# Mutating a nanobody against a Massilia DUF6968 protein

Target, a DUF6968 domain-containing protein from Massilia (possibly one domain of it): MEDDISDVISERRLSLATDDGSIASIIVRIGRPLCVAGPEVYRCHFQFLGFDNNKIRYAEGDDSMQALILALTKIASHLYTSAEFRSMRLTLDGQCNLGFPLFVSDHQSTLFPDPIGLLLI

Starting binder, a 118-residue nanobody (VHH): QVQLQESGGGLVQPGGSLRLSCIASGRNFSKYNVGWFRQVPGKERTFVSGIDGIDDSAYYVNSVKGRFTISRDRAKNTVYLQMNSLKPEDTAVYYCAAANVLTLKQYWGQGTQVTVSS

The two are predicted to dock like this:
Amino acid sequence: MEDDISDVISERRLSLATDDGSIASIIVRIGRPLCVAGPEVYRCHFQFLGFDNNKIRYAEGDDSMQALILALTKIASHLYTSAEFRSMRLTLDGQCNLGFPLFVSDHQSTLFPDPIGLLLI
Amino acid sequence: QVQLQESGGGLVQPGGSLRLSCIASGRNFSKYNVGWFRQVPGKERTFVSGIDGIDDSAYYVNSVKGRFTISRDRAKNTVYLQMNSLKPEDTAVYYCAAANVLTLKQYWGQGTQVTVSS
Repeated sequence: MEDDISDVISERRLSLATDDGSIASIIVRIGRPLCVAGPEVYRCHFQFLGFDNNKIRYAEGDDSMQALILALTKIASHLYTSAEFRSMRLTLDGQCNLGFPLFVSDHQSTLFPDPIGLLLI
Repeated sequence: QVQLQESGGGLVQPGGSLRLSCIASGRNFSKYNVGWFRQVPGKERTFVSGIDGIDDSAYYVNSVKGRFTISRDRAKNTVYLQMNSLKPEDTAVYYCAAANVLTLKQYWGQGTQVTVSS
């Protein structure tokens, strides 16, 4: 039995350059948002197979849509702040843009001077 | 807009040293993540070393640890790869790549040849 998300709805394979010069796969998985105990609390679980000790994480929202959106932003935060990403070892098909939603902060309309910044959502 | 330029490649004997430079024109890339990659003809480009754009933490593949040193001079807008104790298996075209942490745009240099032979 694996510690896995029980109802995976989407996956993405990333590449990690390892210490020995080989390429390992990291699988980003996200599960169906589900209502948990308590009034109107939804959880959306996500996991990085081959990364972060396969730890199952989650986001919570007021409905299934919000939980999903927040899970995607948490995925982006974990990946883009990682040492693996910041050392140029973590890519999607050789690109540093991993394709997860990233809010470019700066309060400014310059937050989205390029639609690609919002495209990640 | 951002153009990266490598320099410092050449022919060197085993055990020798070279210092590669990666400089950006037209933009300050002092806060970019920067990586060095190398490619042997007929093979895919492979990661060698990287430097974190925020705190300059460095990473190396095992085959170059202790021999190569990546560093950044923010005042000169330049990232270096000091290569010591060079071996024939280090022979490759070396590329630098830089990534903007905010926009995730990634830029590549043209490559510089490093040849280690007796």

The site combines helical target residues Y80 and F85 to S87, strand residue A17, and loop residues including D19, M88, R89 and C96. At the start, the binder's CDR1 meets target R86 and M88, CDR2 reaches R86 and D19, and CDR3 lies against M88, C96 and Y80. Framework residues also take part.

All structures and binding effects here come from prediction, not measurement. Numbering runs sequentially along each chain, not by an antibody scheme. Mutations are always in the binder. Each mutant is built on the current lead, initially the starting binder, and its mutations are dropped unless it takes the lead.

## Around target M88 and R86

Problem: Do V to F at position 34 and Q to L at position 106 improve predicted binding?

Solution: No, they make it much worse, and no reliable complex emerges. Binder V34 in CDR1 only grazes target M88, while Q106 in CDR3 hydrogen-bonds to the backbone of target C96. Leucine's side chain cannot make that bond, and phenylalanine may be too bulky, but either could be responsible.

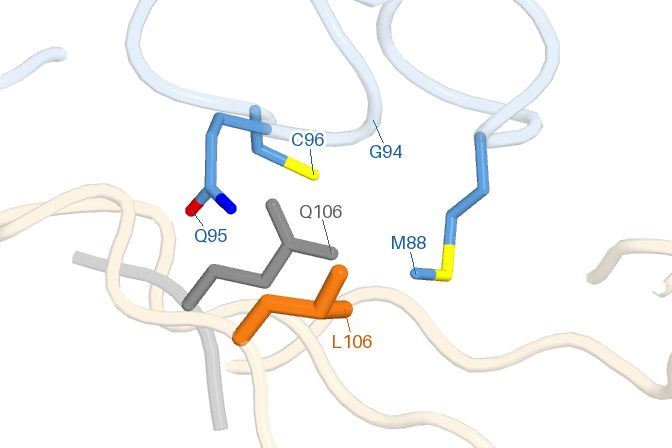
Q to L at position 106 near target M88, G94 and C96, with the old side chain gray, the new one orange and target residues blue. In every panel, a dashed line is a polar contact in that particular model; a bond that most other predictions lack is treated as absent in the text.

Problem: With D to E at position 52, Y to F at position 59 and A to I at position 97, is the mutant predicted to bind more tightly than the current lead?

Solution: No, predicted binding is weaker. Binder E52 keeps the salt bridge to target R86, and I97 presses more fully against target M88. Binder F59, lacking tyrosine's hydroxyl, loses the hydrogen bond to target D19. That loss plausibly outweighs the new contacts, though it is not tested alone.

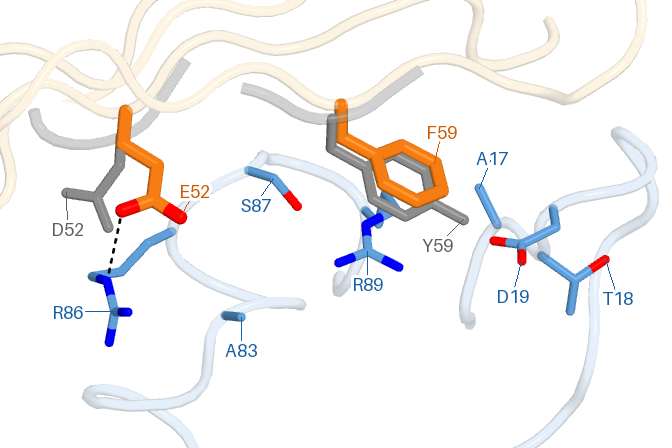
Y to F at position 59 and D to E at position 52, with target D19, R86 and R89.

Problem: Does D to L at position 52 make the modelled binder stickier?

Solution: No, far less sticky, with no dependable placement on the target. Leucine is close to aspartate in size but uncharged, so it cannot form the salt bridge to target R86. This CDR2 position appears to need its negative charge.

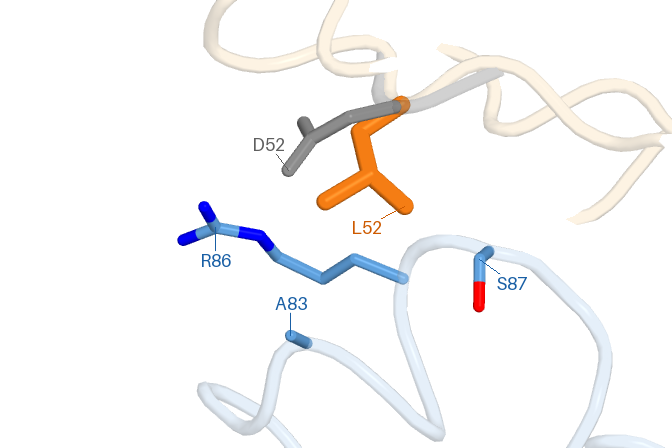
D to L at position 52, laid onto the earlier pose beside target R86 and S87.

## CDR3 and the neighboring loops

Problem: Are N to D at position 28 and T to I at position 103 expected to help the binder stick?

Solution: Yes, predicted binding improves, and this mutant becomes the current lead. Neither position holds a steady target contact, before or after. Elsewhere, binder L102 gains contact with target F112, and binder Q106 adds a hydrogen bond to the backbone of target G94. CDR3 may be settling differently, but neither mutation can be singled out.

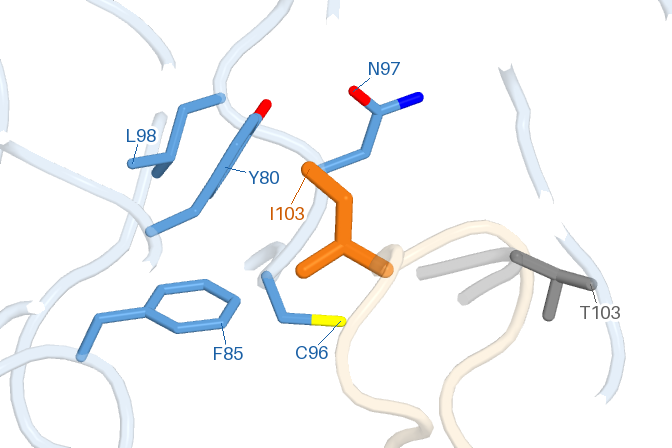
T to I at position 103 near target Y80, F85 and N97, with the old binder laid onto the new pose.

Problem: Do V to H at position 34 and G to V at position 50 tighten predicted binding?

Solution: No, it is much weaker, and the binding position becomes uncertain. In the current lead, binder V34 brushes target M88, and G50 in CDR2 brushes target S87. Both replacements add bulk, so crowding is a possible cause.

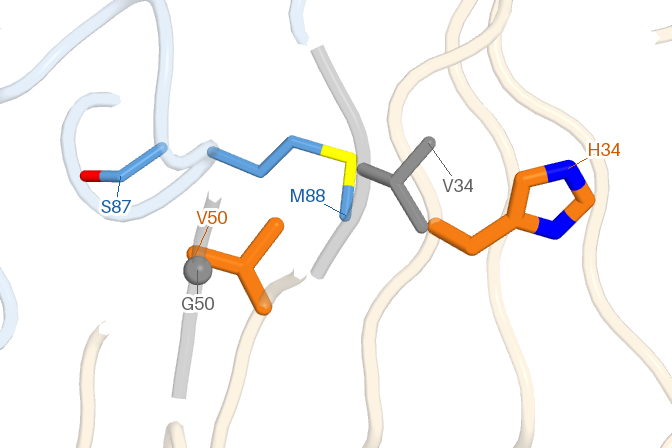
G to V at position 50 and V to H at position 34, with target S87 and M88.

Problem: Is the binder predicted to be stickier with W in place of L at position 104?

Solution: No, much less sticky. Binder L104 rests against target I116 in the current lead, whereas tryptophan meets target Y80, C96, N97 and L102. The broader contact does not explain the loss, though the large, rigid ring may fit CDR3 poorly.

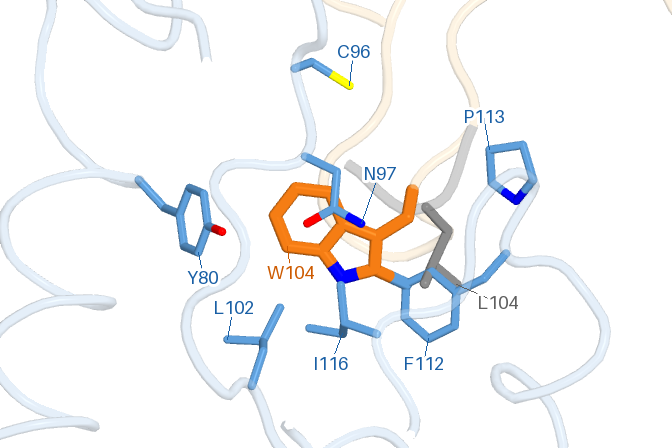
L to W at position 104 among target Y80, N97, L102 and I116, with the old binder laid onto the new pose.

Problem: Do A to E at position 99 and L to G at position 102 improve predicted binding?

Solution: No, they make it much worse, leaving no trustworthy complex. Binder A99 nestles against target M88 and C96, and binder L102 against target V104 and F112. Glutamate brings charge to one nonpolar contact, while glycine strips the side chain from the other. Either could be costly.

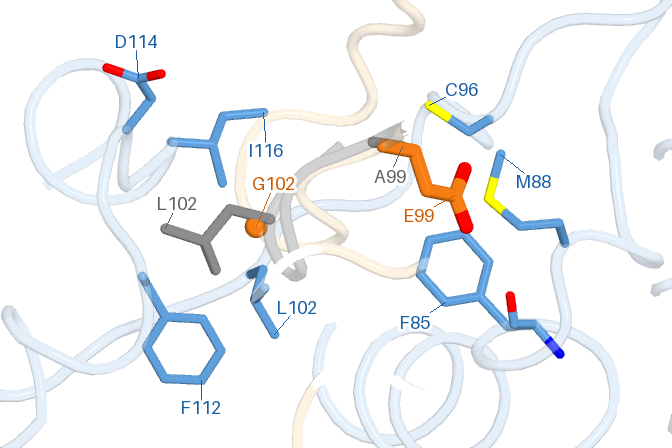
A to E at position 99 and L to G at position 102, laid onto the earlier pose near target M88, C96 and F112.

Problem: Is a mutant with N to E at position 33 and L to D at position 102 expected to bind more tightly?

Solution: No, predicted binding is far weaker, with no clear docking position. Binder N33 in CDR1 lies against target R86 and M88, so a glutamate might suit the arginine but not the methionine. Aspartate at binder position 102 is an unlikely partner for nonpolar target V104 and F112. The two effects cannot be separated.

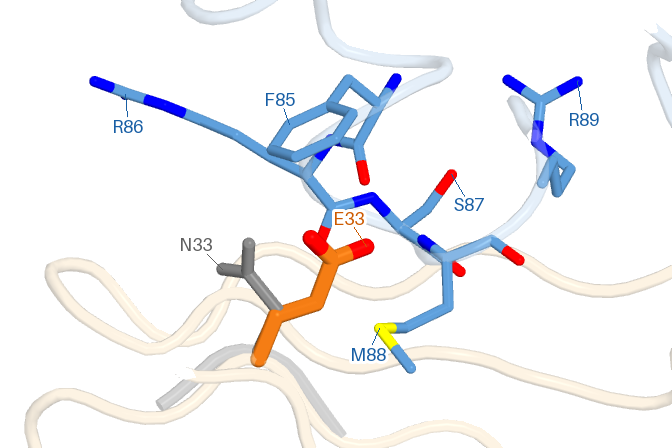
N to E at position 33, laid onto the earlier pose beside target R86 and M88.

Problem: Do G to S at position 35 and L to H at position 102 make the modelled binder stickier?

Solution: No, less sticky. Binder S35 hydrogen-bonds to the backbone of target S87 and contacts M88, while binder H102 keeps target F112 but trades V104 for D114. The pose shifts: despite gains elsewhere, binder N33 and F47 lose target M88, and binder Y59 loses target R89. The rearrangement seems to cost more than it adds.

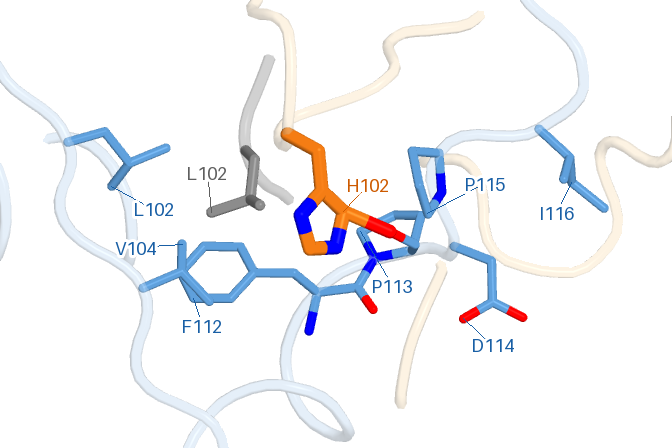
L to H at position 102, with target V104, F112 and D114.

Problem: Do L to Y at position 104 and Q to Y at position 106 help predicted binding?

Solution: No, it becomes much worse, and the binder cannot be placed reliably. Binder Q106 hydrogen-bonds to the backbone of target G94 and C96, a geometry tyrosine is unlikely to reproduce. The other tyrosine replaces the leucine beside target I116 and, like tryptophan earlier, may be too large.

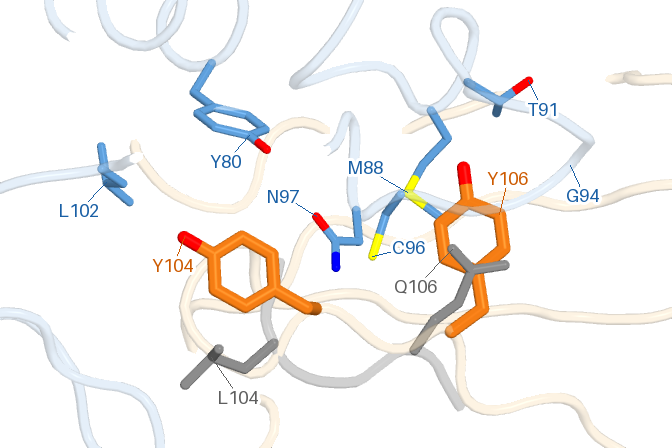
L to Y at position 104 and Q to Y at position 106, with target Y80, G94 and C96.

## CDR2 and the edges of the site

Problem: Does I to L at position 51 give tighter predicted binding than the current lead?

Solution: No, it is weaker. Both side chains only skim target R86, and binder F37 even gains contact with target M88. The contacts do not explain the decline; isoleucine's branching may help shape CDR2.

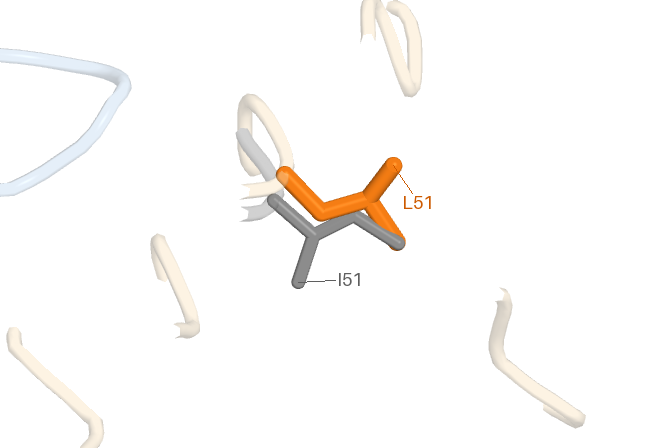
I to L at position 51, with no target residue close enough to draw.

Problem: Is N to D at position 100 expected to make the binder stickier?

Solution: Yes, stickier in the prediction, and this mutant becomes the current lead. The mutation adds a negative charge to CDR3 with little change in shape. Neither residue touches the target steadily, so direct contacts leave the gain unexplained.

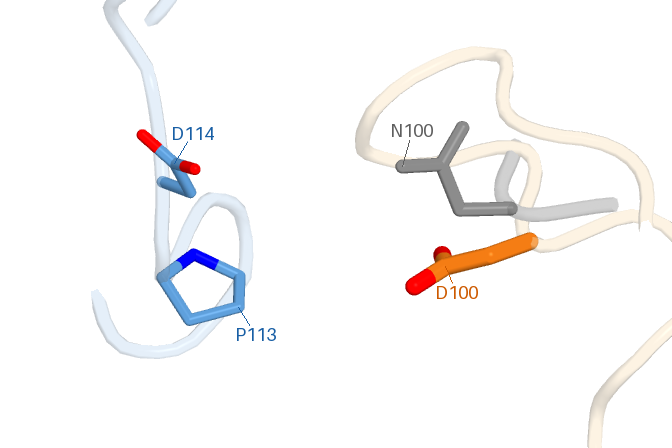
N to D at position 100, with target P113 and D114.

Problem: Do I to R at position 51 and Y to M at position 59 improve predicted binding?

Solution: No, they make it much worse, and no convincing complex forms. Binder Y59 hydrogen-bonds to the side chain and backbone of target D19 and leans on R89. Methionine cannot replace those bonds. Arginine at binder position 51 also puts a positive charge near target R86, so both mutations are suspects.

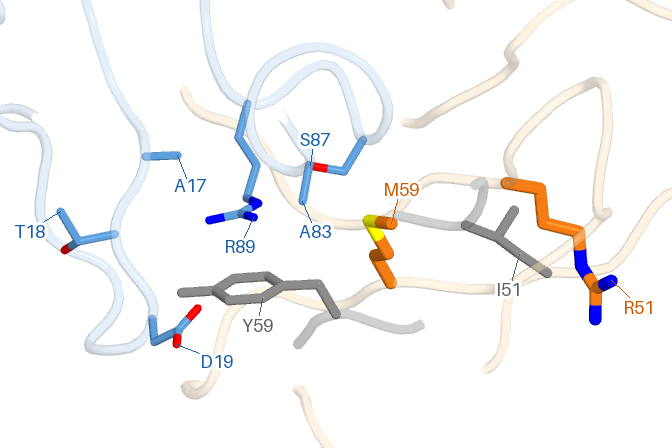
Y to M at position 59 and I to R at position 51, with target D19, S87 and R89.

Problem: With D to G at position 55, is the mutant predicted to bind more tightly?

Solution: No, predicted binding is essentially unchanged, and the current lead stays. Neither residue makes a lasting target contact. Unlike binder D52, this CDR2 aspartate appears dispensable.

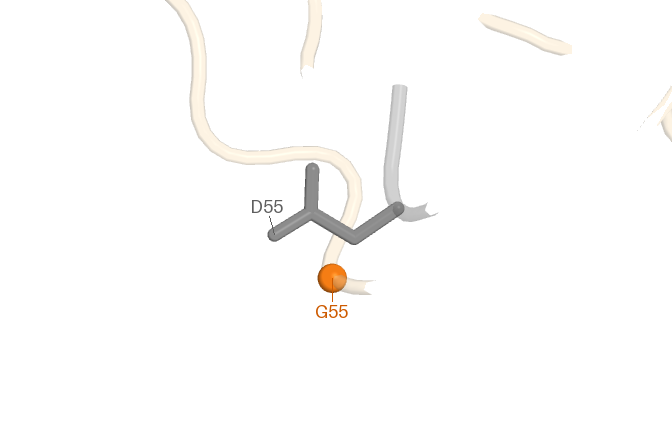
D to G at position 55, with no target residue near enough to show.

Problem: Does G to Y at position 35 make the modelled binder stickier?

Solution: No, far less sticky, and its placement is unresolved. Binder G35 lies just within reach of target M88. Glycine probably leaves room for that methionine, and a tyrosine ring would fill the space. The earlier mutant with the smaller serine here also lost ground, though with a second mutation.

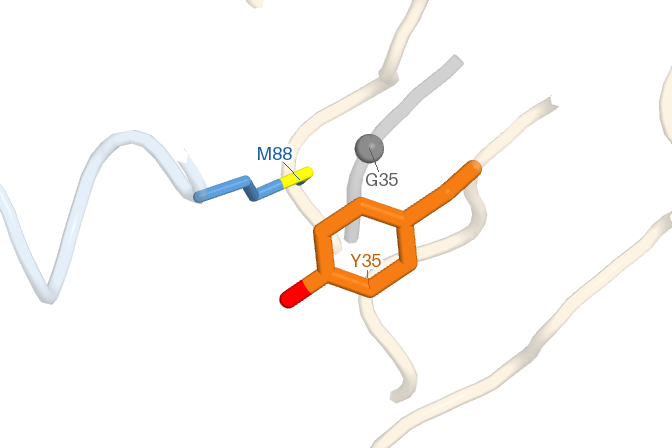
G to Y at position 35, beside target M88.

Problem: Is Y to N at position 59 expected to help the binder stick?

Solution: No, predicted binding is much worse. Binder N59 touches target S87 but gives up the hydrogen bonds to D19 and the contact with R89. Binder N62 gains a bond to the backbone of target D19, while binder Q106 loses target M88. Asparagine is polar but probably too short to do tyrosine's job.

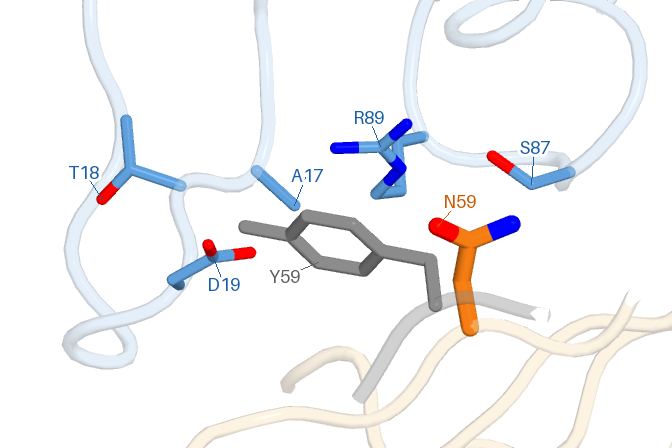
Y to N at position 59, with target D19, S87 and R89.

## The base of CDR3 and the surrounding loops

Problem: Does A to I at position 98 tighten predicted binding?

Solution: No, it is much weaker. Both residues make only marginal contact with target M88, so the contacts offer no explanation. The larger side chain may disturb the base of CDR3.

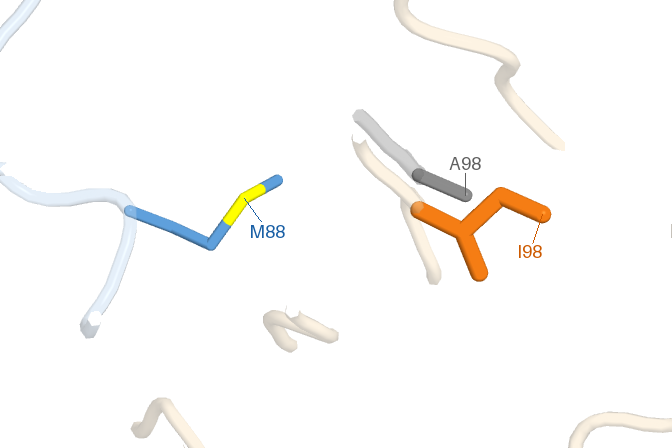
A to I at position 98, near target M88.

Problem: Do D to E at position 52, A to D at position 98 and L to I at position 102 make the modelled binder stickier?

Solution: No, much less sticky. Binder E52 forms a salt bridge with target R86, which D52 simply contacts in this lead's model. Position 98 still grazes target M88, position 102 still grazes target P113, and binder Q106 loses target M88. Given the previous mutant, replacing A98 is a plausible cause, but it is not isolated here.

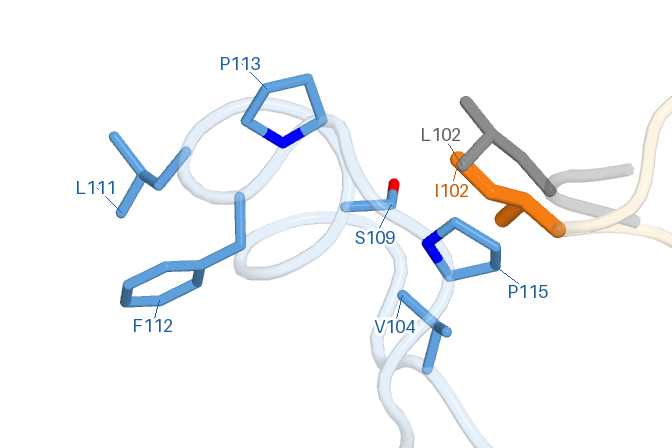
L to I at position 102, with target V104, F112 and P113.

Problem: Do Y to F at position 32, Y to H at position 59 and K to N at position 105 improve predicted binding?

Solution: Yes, they improve it, and this mutant becomes the current lead. Binder H59 hydrogen-bonds to target D19 and R89 while still lying against R89. Binder N62 gains a bond to the backbone of target D19, though binder F47 and Q106 lose target M88. Position 32 stays out of steady contact, and position 105 only brushes target C96. Histidine's polar ring is an appealing explanation, but the three mutations share the credit.

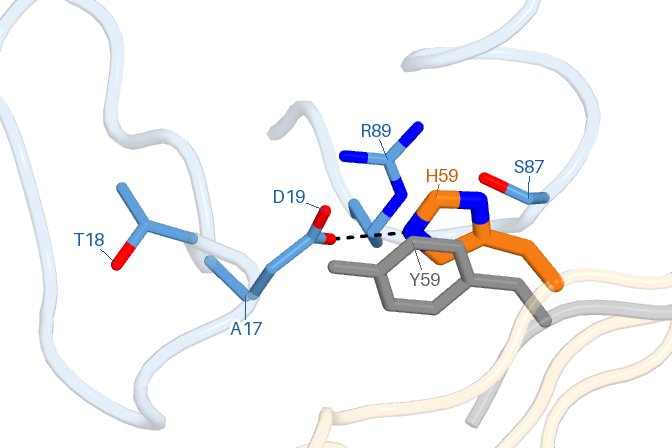
Y to H at position 59, with target D19, S87 and R89.

## What the predictions favor

The best design carries N to D at position 28, Y to F at position 32, Y to H at position 59, N to D at position 100, T to I at position 103 and K to N at position 105. It is predicted to bind far better than the starting binder, and its interface is modelled with confidence.

Final binder: QVQLQESGGGLVQPGGSLRLSCIASGRDFSKFNVGWFRQVPGKERTFVSGIDGIDDSAHYVNSVKGRFTISRDRAKNTVYLQMNSLKPEDTAVYYCAAADVLILNQYWGQGTQVTVSS

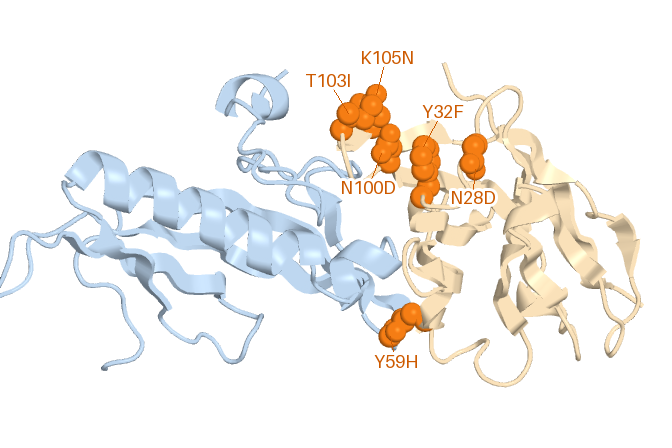
The final complex, with the target pale blue, the binder pale orange and side chains that differ from the start as orange spheres.

On the polar side of the site, the predictions favor an acidic residue at binder position 52 facing target R86, with aspartate the best supported. Position 59 does best with a hydrogen-bonding ring, tyrosine or histidine, that reaches target D19 and R89. In the final model, framework N62 and K65 also hold target D19, through hydrogen bonds and a salt bridge respectively, while framework F47 covers target A17 and R89.

Target M88 is met by binder N33, F37 and A99, and the predictions favor keeping nearby G35 and A98 small. In CDR3, they favor leucine at position 104, finally seated against target Y80, F85, N97 and L102, and glutamine at position 106 for the backbone of target G94 and C96.

The changes to avoid are added bulk around target M88, a large aromatic at binder position 104, and loss of the polar partners for target R86 and D19. Replacing binder I51 is also disfavored, as, less certainly, are charges at binder positions 33, 99 and 102, tested only in combination. Positions without steady target contact still deserve attention, since every mutant with improved predicted binding changes at least one.